Edits to a helical minibinder against a DUF2846 domain protein

The target was a DUF2846 domain-containing protein from Xanthomonadaceae: MIKPLCIAAFVALSLTGCTTFQYGTPYTPVEAVPDQATVVVYRAKAAFLAPVSKAPMPFEVDGVAQGALNPDSFRTLQLAPGNRLFNARTGMIDLRRRADLVAGAVQFVRGSCYYVLTEAFCKLEPVEASVGQAEVAGLRESVGSR

The starting binder had 76 residues: DIIMEILFEYVKKNEFEKAYKYILKAIKKDPSTFESFEDFIREELWRLFSIGSEESYNIAAQLIMIYKRVKKELAQ

Backbone model:
């Protein structure tokens, strides 16, 4: 008989309602994969006075959901090379950009979220590798709440 | 796009009601204008957030308010 324990655990988790971001290991330089594009998608620390959003940033590549990216974190993806559409899902209107992904390269995409009129707007912007490597340094991997 | 240029001039002059009425009228005349309007909003928000000034955020806020109001009206 496990029903009472399952119910209690579910209710307790629901009642706390706290969203705690969980973070994995610190970023280390990734190795390229010859036949795939390696893409490091990250959210750098915000400018000191910028009106930034702290919410998770759900995003897609070519319409395929990649989950959400927590603040001050990164994800490493292996994607098909070619012109790929990056779309940060904000709910009201999506800001999107195409990026040319190169097989055997390691490329960087900066996520930025802005808070305007109580809504978040996020963009995913390809950046030069030197910029991406500098900004991703010290960030930790983005993981779910568990 | 001449329609979006005129819209944006109203927004820059803080003429919110004129901007709203103008774009709504244009969309009602030619519904395909709504897709052009959405594309304009996407590109302009991208640019304004990249600038990141107080003025650019204020313009972004006006564009967002117009967009929400247009969508609400068209849903009726």
């Amino acid at each position: 008989m496990i029903k009472p324990l399952c119910i209690a655990a579910f209710v307790a988790l629901s009642l706390t309602g706290c969203t705690t971001f969980q973070y994995g290991t610190p970023y280390t330089p990734v190795e390229a994969v010859p036949d795939q594009a390696t893409v490091v998608v990250y959210r750098a620390k915000a400018a000191f006075l910028a009106p930034v959003s702290k919410a998770p940033m759900p995003f897609e590549v070519d319409g395929v959901a990649q989950g959400a990216l927590n603040p001050d974190s990164f994800r490493t993806l292996q994607l098909a090379p070619g012109n790929r559409l990056f779309n940060a899902r904000t709910g009201m209107i999506d800001l999107r950009r195409r990026a040319d992904l190169v097989a055997g390269a390691v490329q960087f995409v900066r996520g930025s979220c802005y808070y305007v009129l109580t809504e978040a707007f996020c963009k995913l912007e390809p950046v030069e590798a030197s910029v991406g490597q500098a900004e991703v340094a010290g960030l930790r991997e983005s993981v779910g709440s568990r | 796009d001449i329609i979006m240029e005129i819209l944006f001039e109203y927004v820059k002059k803080n003429e919110f009601e004129k901007a709203y009425k103008y774009i709504l009228k244009a969309i009602k005349k030619d519904p395909s204008t709504f897709e052009s309007f959405e594309d304009f909003i996407r590109e302009e928000l991208w640019r304004l957030f990249s600038i990141g000034s107080e003025e650019s955020y204020n313009i972004a806020a006006q564009l967002i308010m117009i967009y929400k109001r247009v969508k609400k009206e068209l849903a009726q």

The site comprised the target's strand residues R97, Y114, V116, F121 and K123, with neighboring loops bearing M92, I93, L95 and L117. From binder helix 3, L45, W46 and F49 packed around target L95, while E43 formed a salt bridge with target R97. From helix 4, Y57 met target Y114, I64 lay against target M92, V116, L117 and F121, and K68 paired with target E119. All structures and outcomes here were computed, not measured, and real binding may differ.

1. With E43K/W46F/I64M, the modelled interface deteriorated sharply. The binder could no longer be placed reliably, so its new contacts were unknown. E43K put a positive charge where glutamate had paired with target R97, and W46F shrank a ring that had spanned target L95, R97, K123 and E125. Either could plausibly have hurt, as could the more flexible methionine at 64.

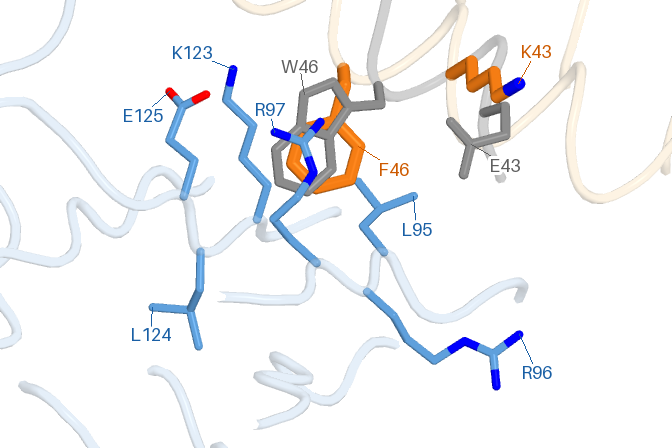
Binder edits W46F and E43K near target L95, R97, K123 and E125, with old side chains gray, new ones orange and target residues blue. Each close-up shows one of several predicted models, with close polar atoms joined by dashes; the text goes by what most predictions agree on, which may be fewer bonds.

2. F49L/I64T left predicted binding about unchanged, and the starting design remained the current lead. Binder L49 kept target F121 but lost L95, Y114 and V116, while T64 gave up target V116 and L117. New contacts elsewhere, including binder A60 on target V116 and a salt bridge from binder D39 to target R96, may have compensated.

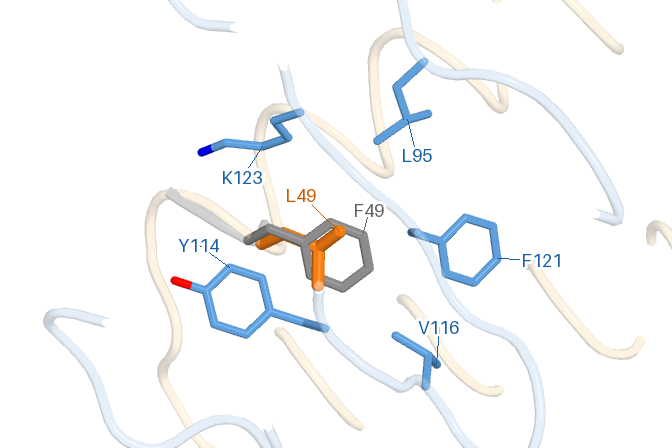
Binder edit F49L with target L95, Y114, V116 and F121.

3. S50D/Y57F improved the modelled interface and became the current lead. The hydrogen bond from binder S50 to target K123 became a salt bridge, albeit near the like charge of target E125. Without its hydroxyl, the binder's ring at 57 reached target P51 and V116 as well as Y114, suggesting a nonpolar niche. Some helix 4 packing was lost, and the step did not separate the two edits.

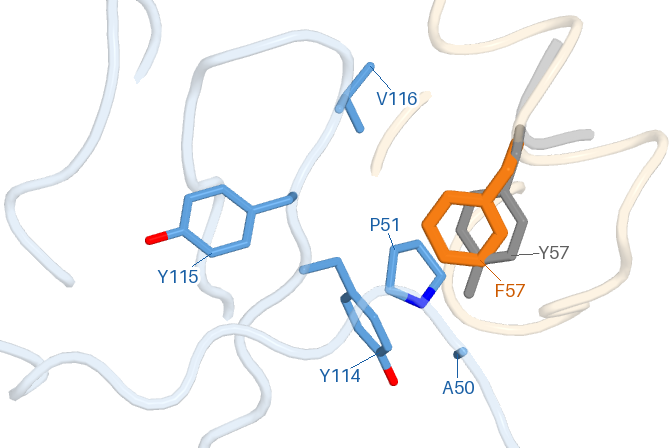
Binder edit Y57F with target P51, Y114 and V116.

4. The E43L/D50N/A61L variant was predicted to bind far more weakly, and no dependable pose emerged. It removed the binder charges that had paired with target R97 and K123, and enlarged an alanine already touching target L117. Lost salt bridges and crowding were both plausible causes.

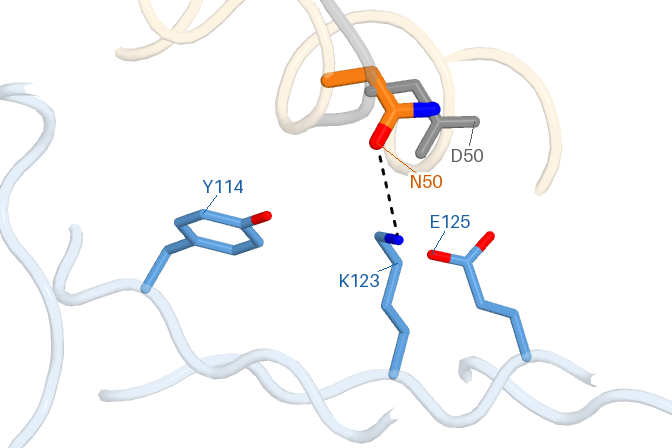
Binder edit D50N with target Y114, K123 and E125.

5. L45V/W46V caused a large deterioration in the modelled interface, leaving the binder's position uncertain. Both original side chains had covered target L95, with the leucine also reaching F121 and the tryptophan extending to K123 and E125. Valine is short and branched near the backbone, so it probably filled this space poorly and supported the helix less well.

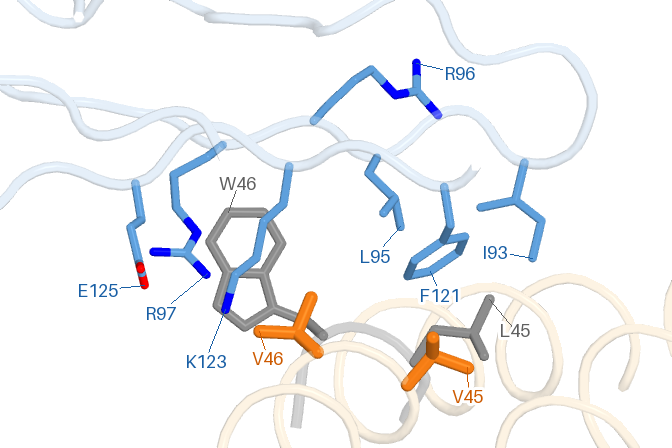
Binder edits W46V and L45V with target L95, R97, F121 and K123.

6. Predicted binding became much weaker with R42Y/I64Y. Binder Y42 still lay on target I93 and L95, but lacked the arginine's hydrogen bond to the target D94 backbone. Binder Y64 hydrogen-bonded to target E119 and gained M92 and V116 while losing L117. The binder's I41 and L45 lost packing and its E43 lost the salt bridge to target R97, suggesting that the added rings had displaced helix 3.

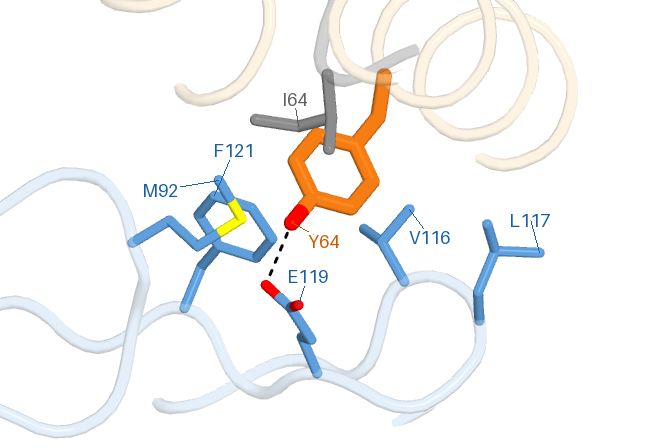
Binder edit I64Y with target M92, V116, L117, E119 and F121.

7. Under L45Y/D50P, the modelled interface deteriorated markedly. Binder Y45 added target V116 to its contacts, while P50 exchanged the salt bridge with target K123 for packing on Y114. Despite new backbone hydrogen bonds to target K123, binder F57 came away from target P51 and Y114. A bulkier ring and a helix-distorting proline could each have upset the fit.

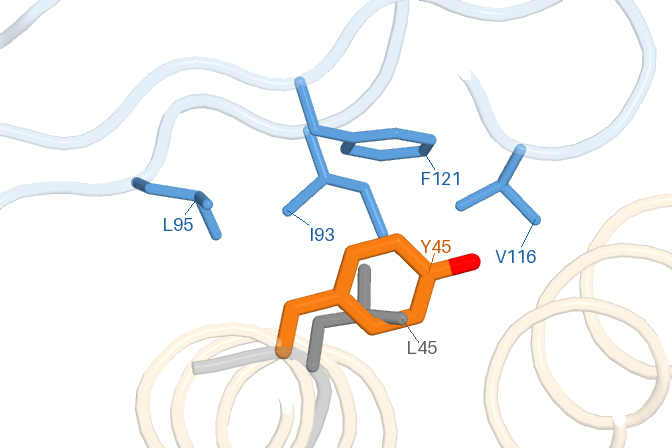
Binder edit L45Y with target I93, L95, V116 and F121.

8. F16R/G52L was predicted to bind more tightly and was carried forward as the current lead. In the binder's loop, glycine 52 had made no lasting contact, whereas leucine packed against the ring of target Y114. Binder W46 also gained a backbone hydrogen bond to target K123, though it lost L124. The added nonpolar packing was the likelier explanation, but F16R, away from the interface in helix 2, could have acted through the fold.

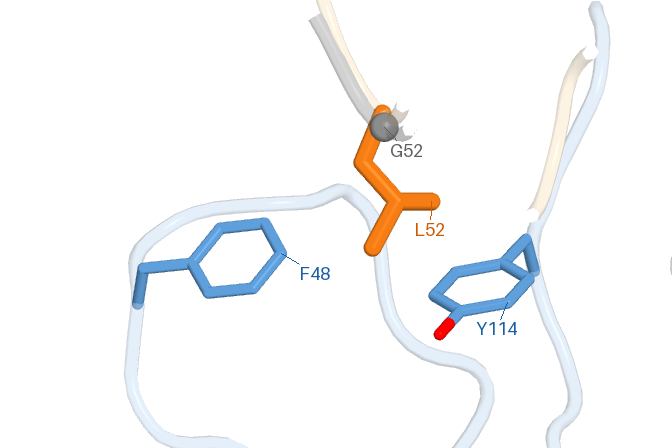
Binder edit G52L with target F48 and Y114.

9. E44R/R69E greatly weakened predicted binding and left no trustworthy pose. Neither binder residue had touched the target consistently, so the contacts did not explain the result. The charge reversals might have disturbed electrostatics within the binder.

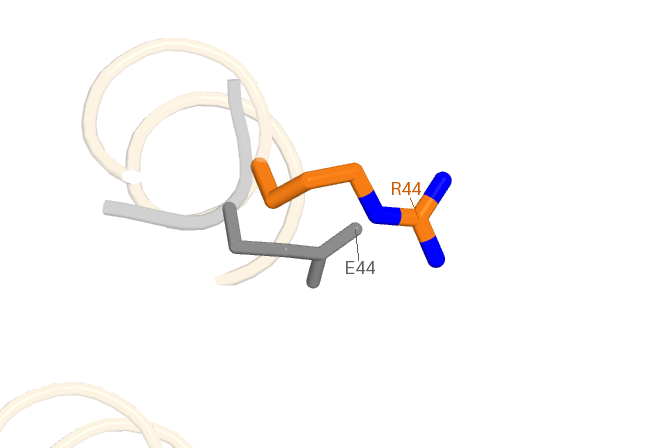
Binder edit E44R laid onto the earlier design's pose, with no target residue close enough to be drawn.

10. The modelled interface held about level with F49M/D50S, and the current lead stayed. Binder M49 retained target L95, Y114 and F121, trading V116 for C122 and K123, so a flexible nonpolar chain seemed able to stand in for the ring. Binder S50 returned to a hydrogen bond with target K123, indicating that the salt bridge was dispensable, at least alongside M49.

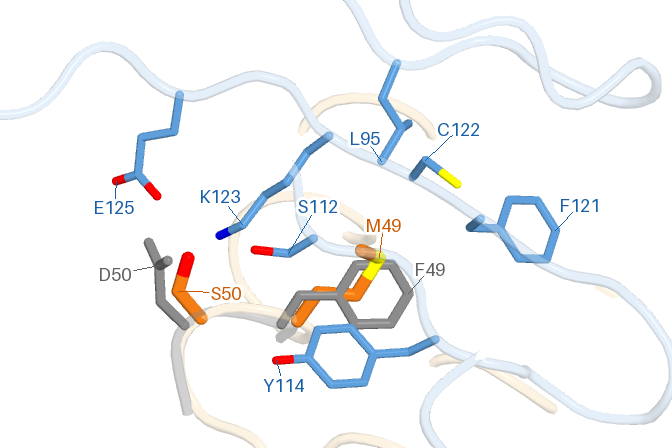
Binder edits F49M and D50S with target L95, Y114, F121, C122 and K123.

11. F49N/F57Y was predicted to bind more weakly. The polar binder N49 left target L95, V116 and F121, touching target F48 and Y114 instead. Binder Y57 hydrogen-bonded to the target L117 backbone but lost P51 and Y114, and binder L52 also left target Y114. The new interactions apparently did not repay the lost nonpolar burial.

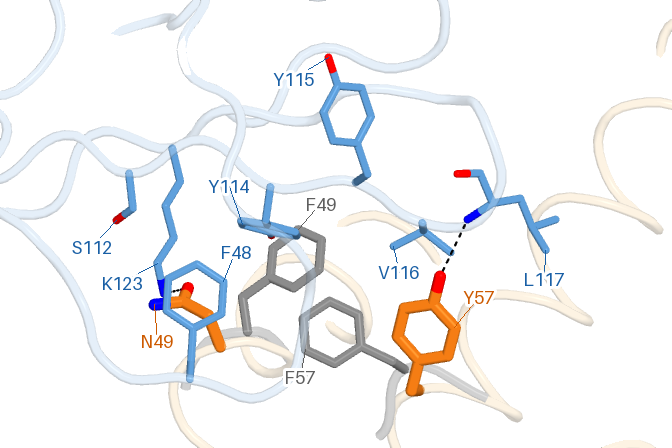
Binder edits F49N and F57Y with target F48, Y114, V116 and L117.

12. With R42N/I64A, the modelled interface deteriorated badly and the binding pose became unreliable. Binder R42 had packed on target I93 and hydrogen-bonded to the D94 backbone, while binder I64 had covered target V116, L117 and F121. Alanine may have been too short for that patch, though asparagine, a poor helix former, could also have contributed.

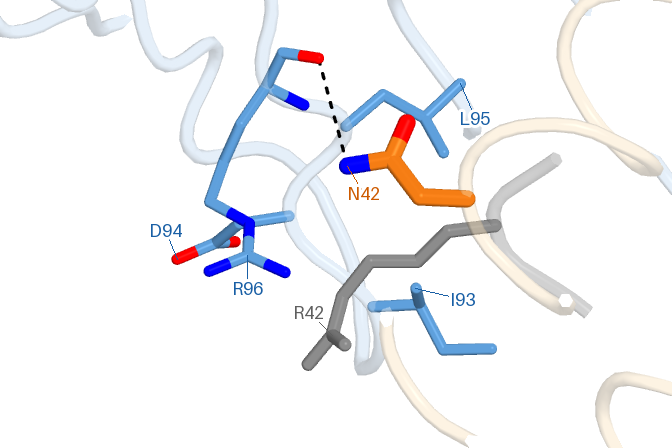
Binder edit R42N with target I93, D94, L95 and R96.

13. R42A/S56A/I64V gave tighter predicted binding and took over as the current lead. Binder V64 preserved the packing on target V116, L117 and F121. Binder A42 only grazed the target, giving up the D94 hydrogen bond but removing a positive charge near target R96. Since tyrosine and asparagine had also removed that charge, relief of repulsion was at most a partial explanation. Alanine's preference for helices might have helped both here and at binder position 56, which made no persistent contact.

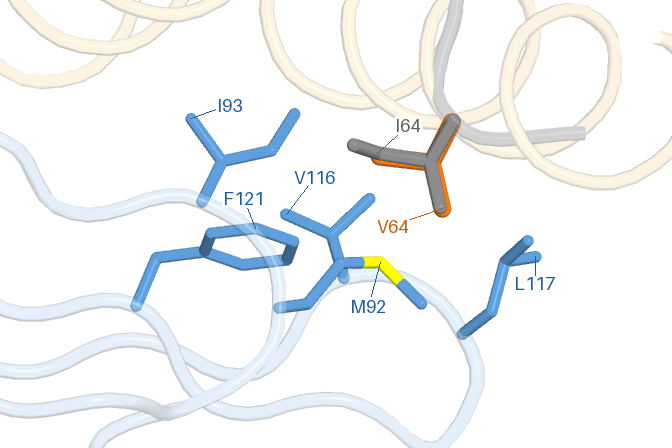
Binder edit I64V with target M92, V116, L117 and F121.

14. E38K/F49W was predicted to bind much more weakly. Binder position 38 merely brushed target I93 before and after. Binder W49 hydrogen-bonded to target S112 and kept Y114 and K123, but abandoned L95, V116 and F121, while binder F57 lost target V116. The indole seemed too large for the phenylalanine's place, although an effect of the charge reversal could not be excluded.

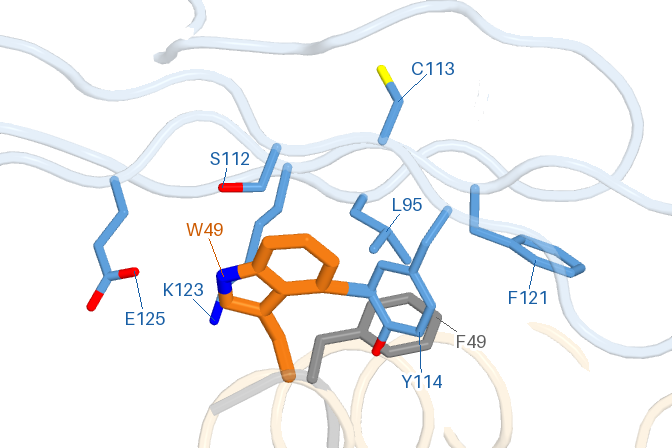
Binder edit F49W with target L95, S112, Y114, F121 and K123.

15. A steep deterioration of the modelled interface followed E35K/F57Y/R69E. As in step 11, binder Y57 kept target V116 but lost P51 and Y114, and binder F49 now came off target L95 and V116. This again suggested that the hydroxyl fitted poorly. Binder positions 35 and 69 made no sustained contact, but R69E had also been part of the decline in step 9, so the cause remained ambiguous.

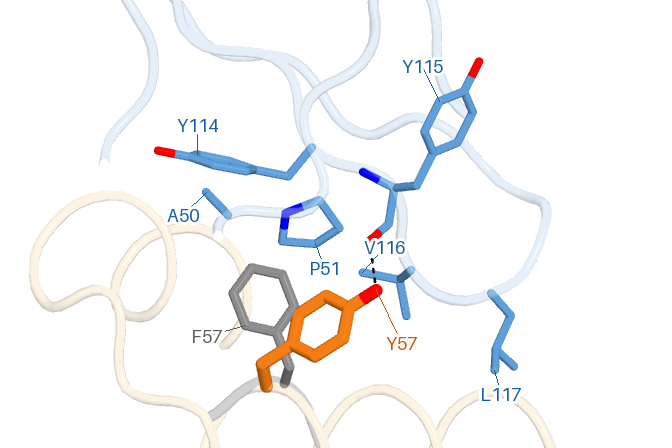
Binder edit F57Y with target P51, Y114, V116 and L117.

16. L45N/L52I made predicted binding far weaker, with no credible pose. Asparagine replaced the binder leucine that had packed on target L95 and F121, probably a poor match for those nonpolar partners. Isoleucine kept binder position 52 hydrophobic but changed the shape that had met target Y114.

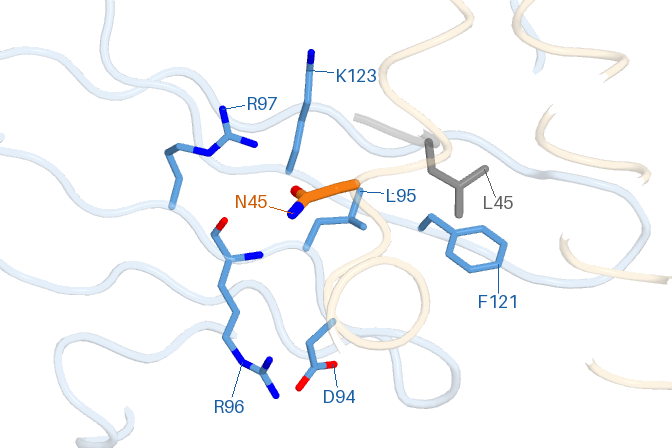
Binder edit L45N laid onto the earlier design's pose, with target L95, R97 and F121.

The best design came from step 13 and carried F16R/R42A/S50D/G52L/S56A/Y57F/I64V. Its modelled interface was confidently placed and much improved over the start.

Its sequence was: DIIMEILFEYVKKNEREKAYKYILKAIKKDPSTFESFEDFIAEELWRLFDILSEEAFNIAAQLVMIYKRVKKELAQ

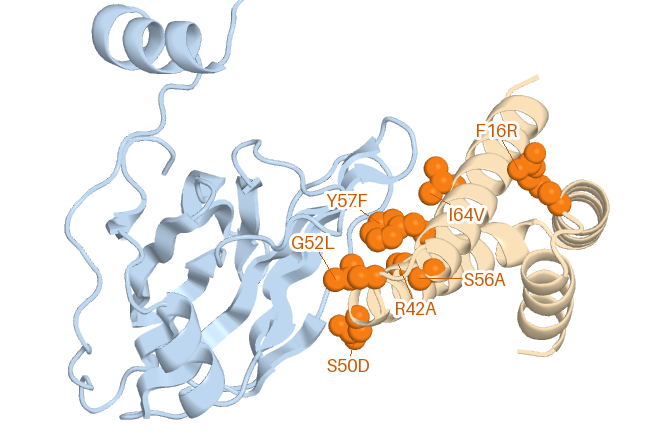
The final complex, with the target pale blue, the binder pale orange and side chains that differ from the start as orange spheres.

The predictions favored closely fitted nonpolar side chains over target L95, Y114, V116, L117 and F121, though every edit was tested in combination. Binder L45, W46 and F49 formed the core, and every variant replacing L45 or W46 fared much worse. Position 49 suited phenylalanine and tolerated methionine or leucine, whereas variants with asparagine or tryptophan lost the core contacts. Leucine at 52 and phenylalanine at 57 were favored against target Y114, valine or isoleucine at 64 over target V116, L117 and F121, and alanine at 42 beside the loop bearing target I93.

Around the rim, the favored designs kept binder E43 opposite target R97, K68 opposite target E119, and aspartate or serine at 50 beside target K123. The predictions argued against tyrosine at binder position 57, alanine or a large side chain at 64, and proline at 50. They also cautioned against charge reversals outside the interface, and against gaining a hydrogen bond at the expense of nonpolar packing.